Swapping residues in a nanobody against CsbD

The target is the general stress protein CsbD from Myroides, possibly one domain of it.

Target sequence: MNNNQRLEVVKISNWDESSKKLKEQFSQLTDVDLKYEVGRENDLLNRLEKKMNKKRSEVIDLINKYEKQSKV

Starting nanobody, numbered straight along the chain: EVQLVESGGGLVQAGESLRLSCAASGSLSYILSMGWYRQPPGKQREGVAAIPDFLGIVYAESVKGRFAISKANAKNTVYLQMNSLRPEDTAVYYCKVVDNAGDYWGQGTQVTVSS

In silico complex, binder last:
């Protein structure tokens, strides 16, 4: 049956590369601030919001930008 | 109230495949991540794969190349295609939704892989 059911295609993350770009742009960020653990996304975003003095939406936009620039 | 409905577990032989699904419904604020964890017998729960809203797909190293996570266009259903299953993949698999308002877990579905 030919349904218009389309799964979203999501690229594999390259967080090591994206986090390096964040450190280059925001020198106040440390490796601890950028530690990512699956399921602890709120903790990561909380740390970045505070250190970057930005709203969560702005932090997410920046991360998405660097993730899209990374080789996949 | 948020509900996660998991399905697709079962008993299979090594080398076979299973597909898990998890549908989220209810009063979600903003989903930060959808993913799968597993708890092998006598071990701690471990992350398997996730699709964070602000990152690409993340896989545990032990499942890369064998498992594939995906989600439906509605973004409230996440799937885990498990290929080339091995006895060490035996575990209770849990769906997890990380939302701005809180973390939500499914009840778990048993996956048993016999040799």
């Amino acid at each position: 049956m030919n349904n218009n059911q389309r799964l979203e295609v999501v690229k594999i993350s390259n967080w090591d590369e994206s986090s390096k770009k964040l450190k280059e742009q925001f020198s106040q960020l440390t490796d601890v601030d950028l530690k990512y653990e699956v399921g602890r996304e709120n903790d990561l975003l909380n740390r970045l919001e505070k250190k970057m003095n930005k709203k969560r939406s702005e932090v997410i936009d920046l991360i998405n930008k660097y993730e899209k620039q990374s080789k996949v | 109230e948020v509900q996660l409905v998991e399905s697709g577990g079962g008993l299979v032989q090594a080398g076979e495949s299973l597909r898990l699904s998890c549908a989220a419904s209810g009063s979600l604020s903003y989903i930060l991540s959808m993913g799968w964890y597993r708890q092998p017998p006598g071990k701690q729960r471990e992350g398997v794969a996730a699709i964070p809203d602000f990152l690409g797909i993340v896989y545990a190293e032990s499942v890369k190349g064998r498992f594939a996570i995906s989600k439906a266009n509605a973004k409230n259903t996440v799937y885990l295609q498990m290929n080339s299953l091995r006895p060490e993949d035996t575990a209770v698999y849990y769906c997890k939704v990380v939302d701005n308002a809180g973390d939500y877990w499914g009840q778990g579905t048993q996956v048993t892989v016999s040799s």

Nothing here comes from a laboratory: the structures are computed, and each effect is called from how convincing the modelled interface looks.

1. How is the thermodynamic favourability of binding affected by p.Ser33Tyr, p.Ile57Leu and p.Tyr59Leu together? It is predicted to go down, and by a lot. In the starting design, our first parent, Ser33 in CDR1 hydrogen-bonds to the target's Glu41. In CDR2, Ile57 touches the target's Val10 and pairs backbone to backbone with its Lys11 and Ser13, while Tyr59 rests on its Ile12. In the mutant none of the three has a placement we can trust. Tyrosine is far larger than serine, so crowding beside Glu41 is a plausible part of the trouble. The parent stays.

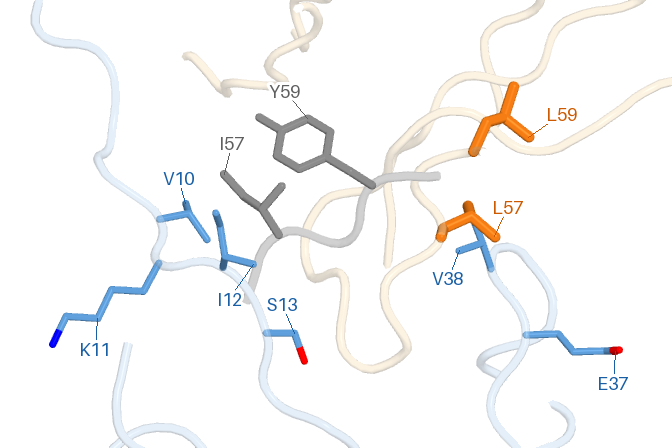
p.Ile57Leu and p.Tyr59Leu laid onto the parent's pose, with the old side chains gray, the new ones orange, and the target's Val10, Lys11, Ile12, Ser13, Glu37 and Val38 blue. Only one of the repeated predictions is pictured each time, with dashes for its possible hydrogen bonds; the discussion ignores those that don't recur across predictions.

2. Tighter or looser binding after p.Leu32Val, p.Val58Thr, p.Lys96Thr and p.Asp99Thr? Tighter, by a large predicted margin, so this mutant becomes the parent. In CDR1, Leu32 sits against the target's Asn42 and Leu45; Val32 touches them, and Glu41, only lightly. In CDR2, residue 58 moves from the target's Val38 to its Tyr36. In CDR3, Lys96 gives up a side-chain bond to the backbone of the target's Gly39, and Thr96 simply rests there. Residue 99 keeps its hydrogen bond to Asn42, presumably because the binder's backbone makes it. Elsewhere, Ala50 gains Val38, while Tyr37 and Asn100 lose hydrogen bonds to Val38 and Arg56. Such mixed contacts don't explain so large a gain, and no single swap can claim it.

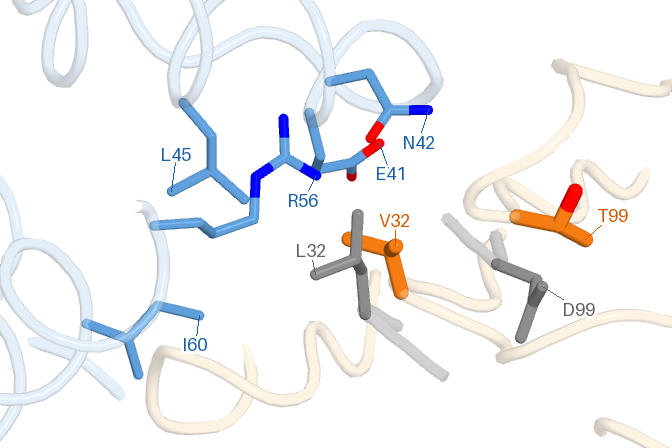
p.Leu32Val and p.Asp99Thr beside the target's Glu41, Asn42, Leu45, Arg56 and Ile60.

3. Does combining p.Ser33Tyr, p.Leu55Pro and p.Tyr59Phe improve binding to the target? No, the prediction is that it makes binding much worse, and the parent is kept. Leu55, in CDR2, lies against the target's Trp15, Tyr36, Ile63 and Glu67. Ser33 still bonds to Glu41, and Tyr59 still rests on Ile12. After the swaps, the model can't settle where any of these residues goes. Proline stiffens the backbone, which may stop the loop from presenting residue 55 properly, but the three changes can't be separated.

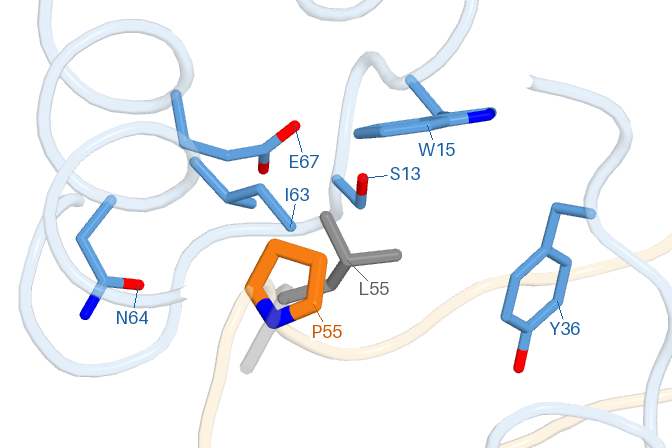
p.Leu55Pro laid onto the parent's pose, near the target's Ser13, Trp15, Tyr36, Ile63, Asn64 and Glu67.

4. What is the impact of p.Leu55Ala, p.Thr96Lys, p.Thr99Asp and p.Ala101Ser on the binding strength of this binder? Predicted binding strength decreases greatly, so the parent doesn't change. Leu55 loses most of the side chain that meets Trp15, Tyr36, Ile63 and Glu67 on the target. In CDR3, Lys96 and Asp99 bring back the starting residues where Thr96 touches Gly39 and residue 99 bonds through its backbone to Asn42. Ala101 has no steady contact to lose. The new contacts can't be read with confidence, though alanine's small size probably leaves the target's Trp15 poorly covered.

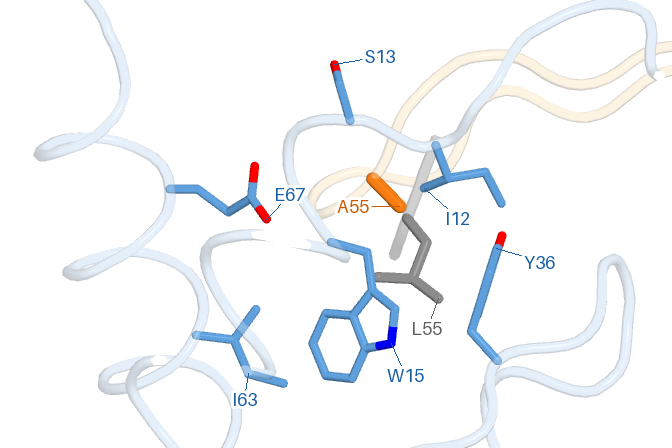
p.Leu55Ala near the target's Ile12, Ser13, Trp15, Tyr36, Ile63 and Glu67.

5. Is this binder a worse binder after p.Pro52Leu, p.Phe54Tyr and p.Ile57Gln than the parent is? Yes, it is predicted to bind far worse, and the parent remains. All three positions are in CDR2. Pro52 touches the target's Tyr36; Phe54 reaches Glu41, Leu44, Leu45, Ile60 and Ile63; Ile57 pairs through its backbone with Lys11 and Ser13. No reliable arrangement replaces these contacts. Tyrosine keeps the ring but adds a polar hydroxyl, which may sit badly among the target's leucines and isoleucines.

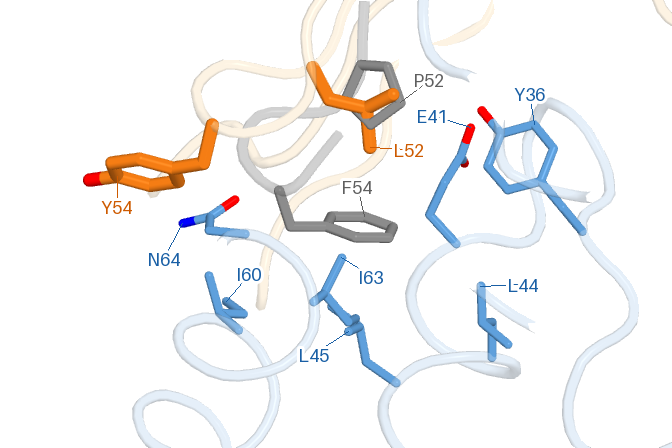
p.Pro52Leu and p.Phe54Tyr laid onto the parent's pose, near the target's Tyr36, Glu41, Leu44, Leu45, Ile60, Ile63 and Asn64.

6. What happens to the thermodynamic favourability of binding with p.Ala50Lys, p.Phe54Ile, p.Gly56Tyr and p.Asn100Tyr? It is predicted to go down sharply, so the parent holds. In CDR2, Ala50 rests on the target's Val38, Phe54 covers its greasy patch, and Gly56 passes lightly over Lys11, Ile12, Ser13 and Glu67. In CDR3, Asn100 makes slight contact with Arg56. The mutant's own contacts are too uncertain to list. Lysine and tyrosine are much larger than alanine and glycine, so crowding at 50 and 56 is a fair suspicion, though not a proven cause.

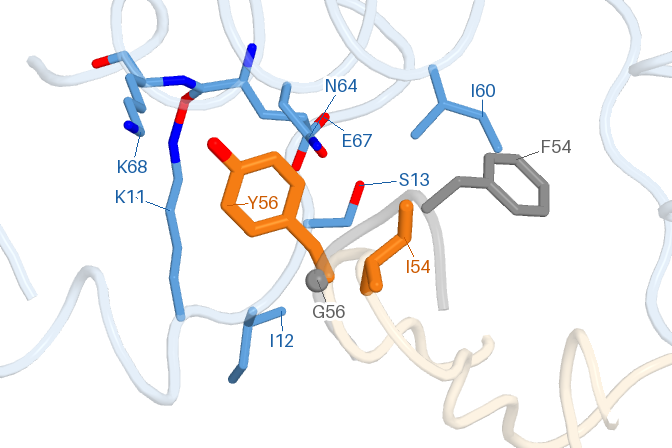
p.Phe54Ile and p.Gly56Tyr laid onto the parent's pose, near the target's Lys11, Ile12, Ser13, Ile60, Asn64, Glu67 and Lys68.

7. Tighter or looser binding after p.Ala50Pro, p.Phe54Val, p.Leu55Arg and p.Tyr59Ile? Much looser, by prediction, and the parent is unchanged. The swaps replace Ala50 on the target's Val38, Phe54 on its leucines and isoleucines, Leu55 on Trp15, Tyr36, Ile63 and Glu67, and Tyr59 on Ile12. None of the newcomers takes up a dependable position. Arginine could in principle attract Glu67, but its charge is probably costly to bury against Trp15 and Ile63.

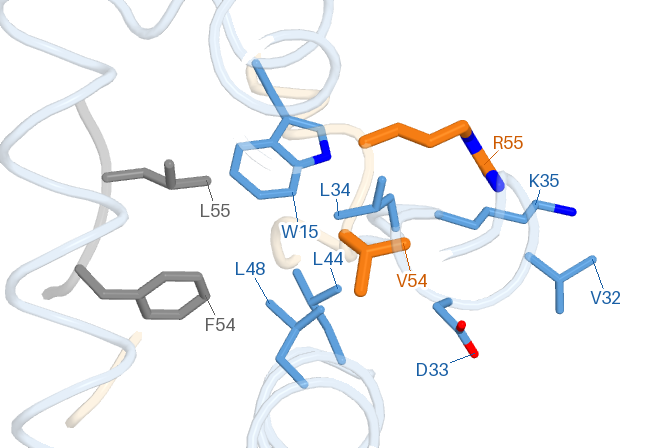
p.Phe54Val and p.Leu55Arg laid onto the parent's pose, near the target's Trp15, Val32, Asp33, Leu34, Lys35, Leu44 and Leu48.

8. Do p.Gly56Val, p.Ile57Asp and p.Thr58Ile improve binding to the target? No, they are expected to make it much worse, and we go on with the same parent. These are three neighbours in CDR2. Gly56 skims the target's Lys11, Ile12, Ser13 and Glu67, Ile57 pairs by backbone with Lys11 and Ser13, and Thr58 rests on Tyr36. Afterwards the whole stretch is poorly defined. Glycine has no side chain, so even valine adds bulk where the binder runs close to the target; that may contribute.

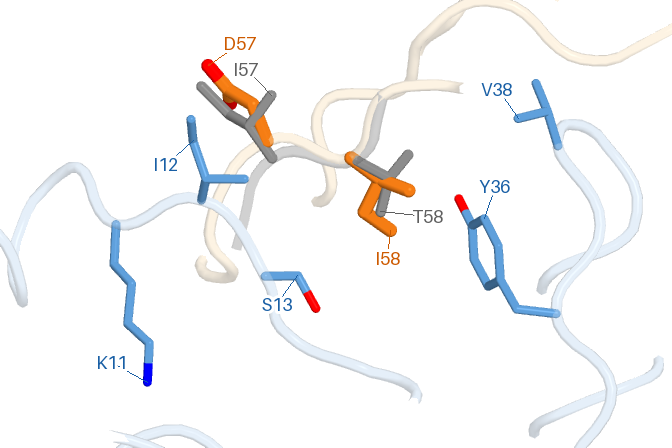
p.Ile57Asp and p.Thr58Ile laid onto the parent's pose, near the target's Lys11, Ile12, Ser13, Tyr36 and Val38.

9. Consider p.Phe54Val, p.Leu55Trp and p.Thr96Ser: what is their impact on binding strength? It decreases, with a large predicted loss, so the parent survives. Phe54 is the CDR2 residue facing the target's Glu41, Leu44, Leu45, Ile60 and Ile63, and Leu55 beside it meets Trp15, Tyr36, Ile63 and Glu67. Thr96, in CDR3, touches Gly39. The replacements have no trustworthy contacts. Valine has no ring and much less surface than phenylalanine, so it likely covers the greasy patch less well.

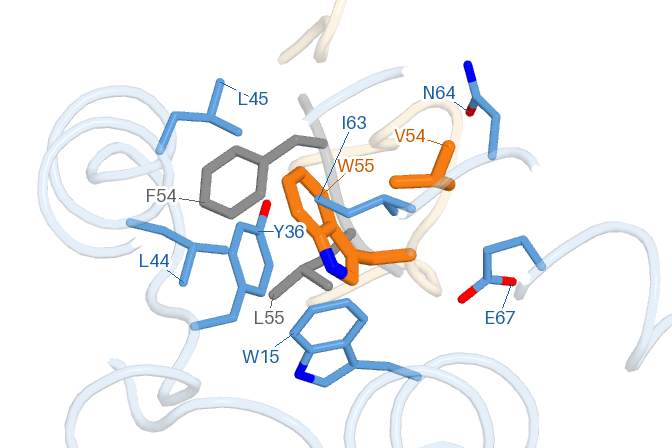
p.Phe54Val and p.Leu55Trp near the target's Trp15, Tyr36, Leu44, Leu45, Ile63, Asn64 and Glu67.

10. Is the mutant with p.Pro52Ala, p.Thr96Val and p.Asp103Ser a worse binder than the parent? Yes, far worse by prediction, and the parent stays in place. Pro52 in CDR2 touches the target's Tyr36. In CDR3, Thr96 touches Gly39 and Asp103 hydrogen-bonds to Asn42. All three contacts become unreadable in the mutant. The swaps are modest in size, and nothing in the contacts singles out a cause.

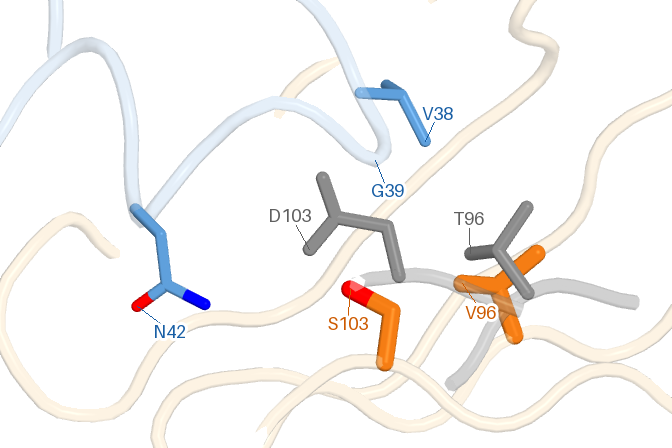
p.Thr96Val and p.Asp103Ser near the target's Val38, Gly39 and Asn42.

11. How do p.Met34Ile, p.Leu55Met and p.Asp103Gly affect the thermodynamic favourability of binding? It is predicted to go up, plainly though not hugely, and this mutant is the new parent. Residue 34, in CDR1, has no steady contact before or after. Met55 keeps the target's Trp15, Tyr36 and Glu67 but lets go of Ile63. Gly103 loses the bond to Asn42. In exchange, the backbone of Gly56 now bonds to Glu67, and Ile57 touches Val10. Methionine is greasy like leucine but more flexible, which may help this stretch of CDR2 settle; the credit is still shared.

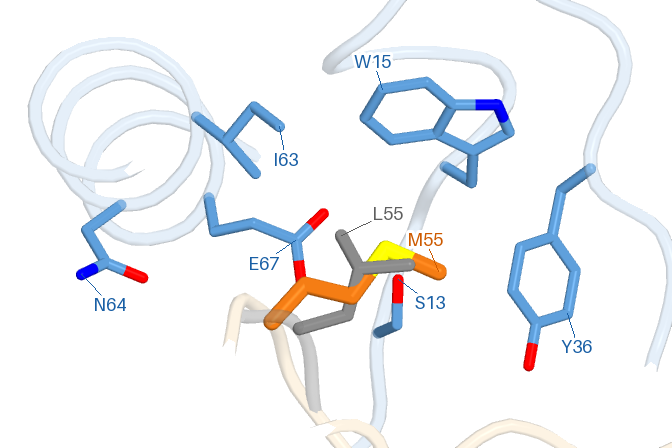
p.Leu55Met near the target's Ser13, Trp15, Tyr36, Ile63, Asn64 and Glu67.

12. Tighter or looser binding after p.Ala50Leu, p.Phe54His, p.Gly56Asp and p.Ile57Phe? Looser, and by a wide predicted margin; the parent is retained. In it, Ala50 touches the target's Val38, Phe54 covers the leucines and isoleucines, Gly56 bonds through its backbone to Glu67, and Ile57 joins Val10, Lys11 and Ser13. The mutant offers no firm substitute for any of these. Aspartate at 56 puts a negative charge near the negative Glu67, so repulsion may be one of several problems.

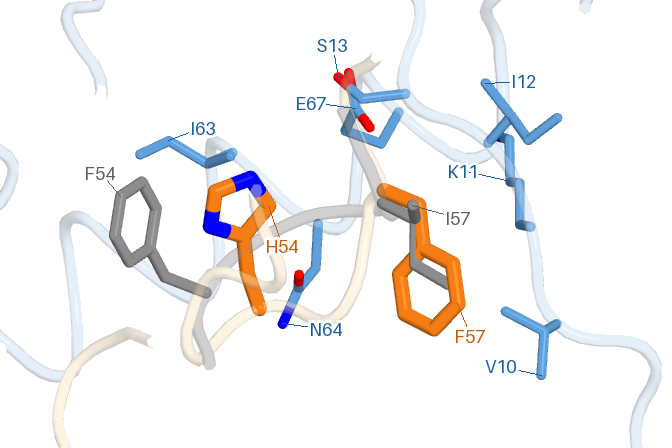
p.Phe54His and p.Ile57Phe laid onto the parent's pose, near the target's Val10, Lys11, Ile12, Ser13, Ile63, Asn64 and Glu67.

13. Does the set p.Ala50Phe, p.Thr99Asp and p.Gly102Gln improve binding to the target? No, binding is predicted to become much worse, and the parent carries on. Ala50 rests on the target's Val38. In CDR3, residue 99 bonds through its backbone to Asn42, which Gly102 also brushes. In the mutant, these positions can't be placed reliably. Phenylalanine is far bulkier than alanine, so a clash near Val38 is a reasonable guess.

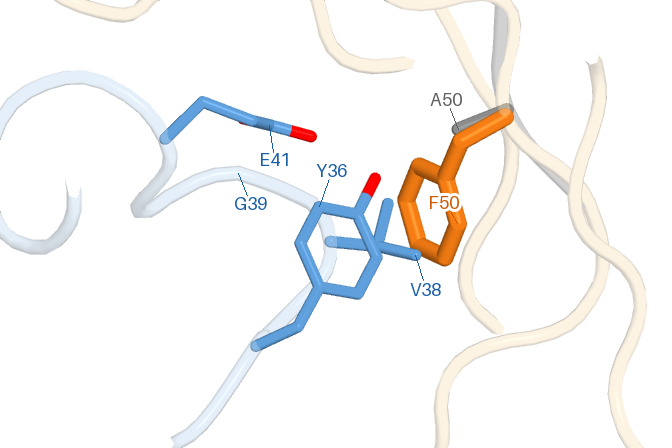
p.Ala50Phe laid onto the parent's pose, near the target's Tyr36, Val38, Gly39 and Glu41.

14. What do p.Phe54Tyr, p.Ile57Met and p.Thr58Leu do to the binding strength of this binder? By prediction they decrease it greatly, so the parent is not replaced. Phe54 faces the target's greasy patch, Ile57 holds Val10 and the backbone of Lys11 and Ser13, and Thr58 rests on Tyr36. What the new side chains touch is unclear. Leucine lacks threonine's hydroxyl, which may matter beside the polar end of Tyr36, but the three effects are tangled together.

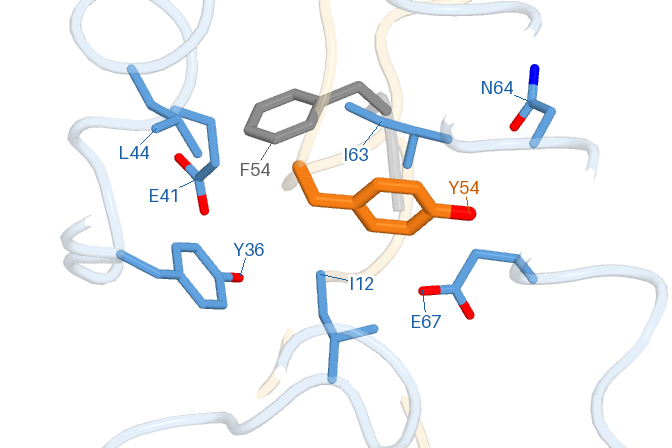
p.Phe54Tyr near the target's Ile12, Tyr36, Glu41, Leu44, Ile63, Asn64 and Glu67.

15. Is this binder worse than the parent after p.Val32Ile, p.Thr96Ala, p.Val98Ile and p.Gly102Thr? Yes, it is predicted to bind far worse, and the parent stands. Here the new contacts are visible. Ile32 keeps light contact with the target's Glu41, Asn42 and Leu45 and adds Arg56. Ala96 and Thr102 lose their slight contacts, and residue 98 leaves Gly39 for a weak touch on Glu41 and Asn42. Pro52 loses Tyr36. Yet Tyr37 gains Gly39, and Thr58 and Asn100 gain hydrogen bonds to Tyr36 and Arg56. These contacts don't account for so large a drop.

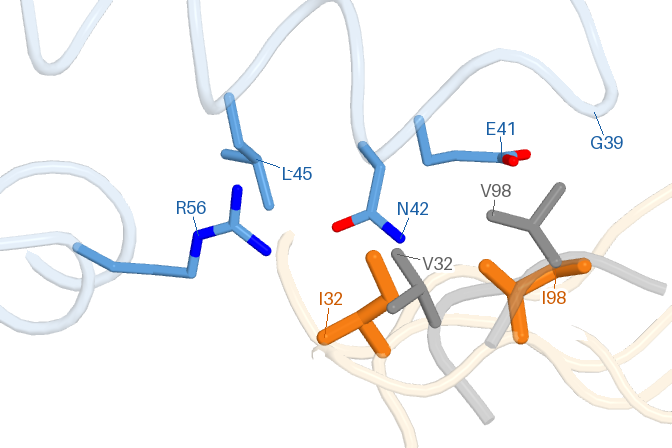
p.Val32Ile and p.Val98Ile near the target's Gly39, Glu41, Asn42, Leu45 and Arg56.

16. How is the thermodynamic favourability of binding affected by p.Val32Pro, p.Ser33Arg and p.Gly102Leu? It goes down, again with a large predicted loss, and the parent is kept. Val32 lightly touches the target's Glu41, Asn42 and Leu45, Ser33 bonds to Glu41, and Gly102 grazes Asn42. The mutant's contacts can't be trusted. Arginine's positive charge might seem ideal for Glu41, but it is much larger than serine, and size may outweigh attraction here.

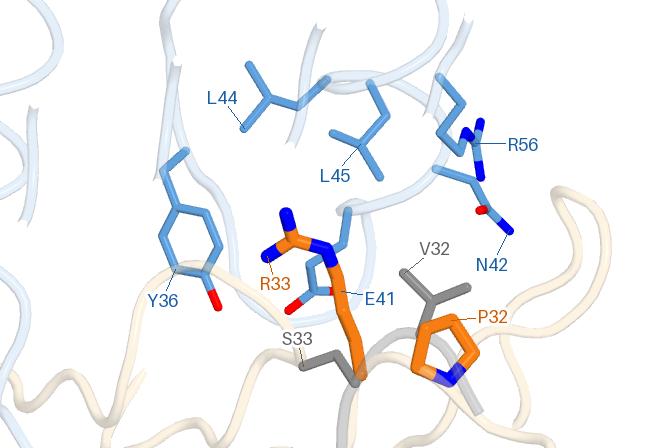
p.Val32Pro and p.Ser33Arg laid onto the parent's pose, near the target's Tyr36, Glu41, Asn42, Leu44, Leu45 and Arg56.

17. Tighter or looser binding after p.Asp53Ser, p.Val98Ala and p.Gly103Asp? Tighter, by a plain predicted margin, and the mutant becomes the parent. Residue 53, in CDR2, has no steady contact either way. Ala98 leaves the target's Gly39 for a light touch on Asn42, which Asp103 also grazes. Val32 now sits firmly on Asn42, and Tyr37 rests on Gly39 and bonds to its backbone. Ala50, Pro52 and Phe54 lose Val38, Tyr36 and Leu44 respectively. Tyr37 seems to take the place residue 98 gives up, but it also reaches Gly39 in the much weaker Ile98 mutant, so that alone can't explain the gain.

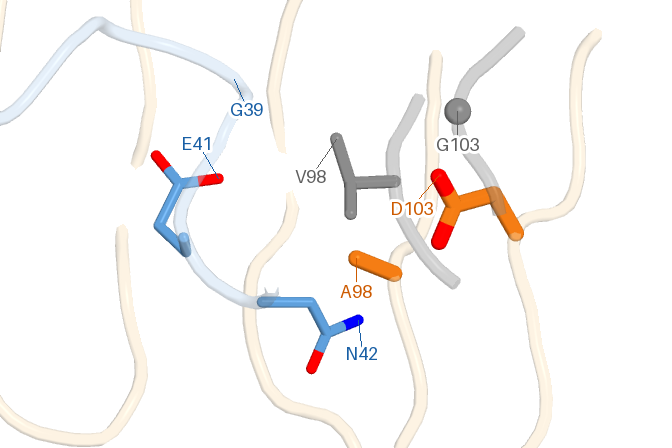
p.Val98Ala and p.Gly103Asp near the target's Gly39, Glu41 and Asn42.

18. Do p.Val32Asn, p.Gly56Gln and p.Ile57Thr improve binding to the target? No, they are predicted to make it much worse, and the parent is not displaced. Asn32 does gain a hydrogen bond to the target's Asn42, as does Asp103, and Gln56 keeps the backbone bond to Glu67 while touching Ile12 and Ser13. But Thr57 loses Val10 and the backbone pairing with Lys11, and the framework residue Lys71 loses all its contacts with Glu8. Giving up that pairing of opposite charges is probably part of the cost.

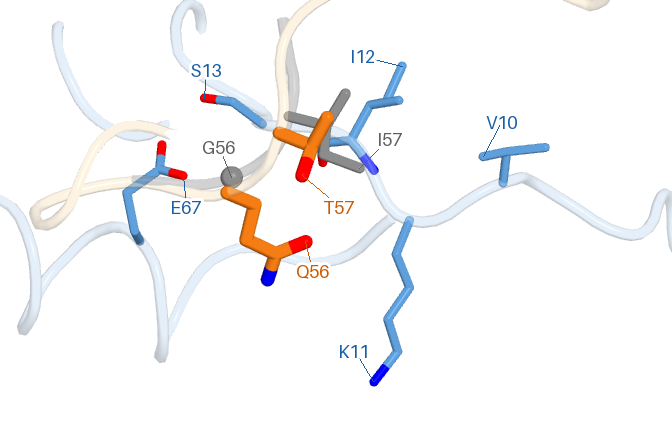
p.Gly56Gln and p.Ile57Thr near the target's Val10, Lys11, Ile12, Ser13 and Glu67.

The best design overall is therefore the parent carrying Ser53, Ala98 and Asp103, predicted to be far better than the start: EVQLVESGGGLVQAGESLRLSCAASGSLSYIVSIGWYRQPPGKQREGVAAIPSFMGITYAESVKGRFAISKANAKNTVYLQMNSLRPEDTAVYYCTVATNAGDYWGQGTQVTVSS

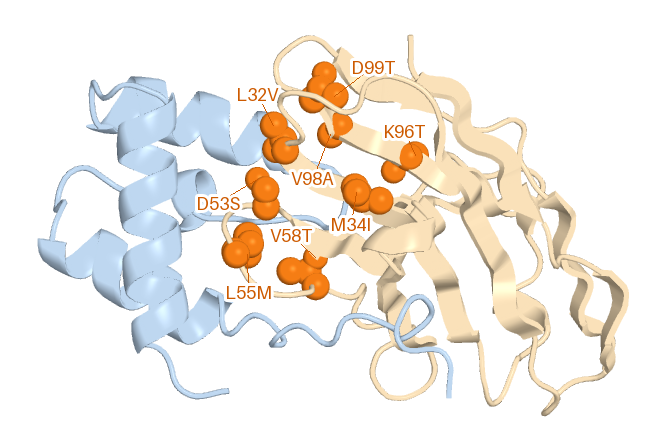
The whole final complex, with the target pale blue, the binder pale orange, and the side chains that differ from the start shown as orange spheres.

So what does this target want from a binder? The predictions favor a greasy centre in CDR2. Phe54 covers the target's Leu45, Ile60 and Ile63, and tyrosine, histidine, isoleucine and valine all appear only in losing mutants. Position 55 suits a flexible, greasy side chain against Trp15 and Tyr36: methionine does well, while proline, alanine, arginine and tryptophan sit in losing sets. Ile57 serves Val10 and pairs by backbone with Lys11 and Ser13, and no replacement tried there fares well. Thr58 adds a hydrogen bond to Tyr36.

Around that centre, small and polar residues matter. The predictions favor keeping Ser33 for Glu41, Gly56 for its backbone bond to Glu67, and a small residue at 50; larger ones at these positions go with losses. At the edges, Lys71 pairs with Glu8, Tyr37 holds the backbone of Gly39, and Asn100 bonds to Arg56. In CDR3, threonine at 96 and 99 and alanine at 98 belong to the favored design, though their separate shares are unknown. Every swap is tested in company, so these are leanings, not proofs.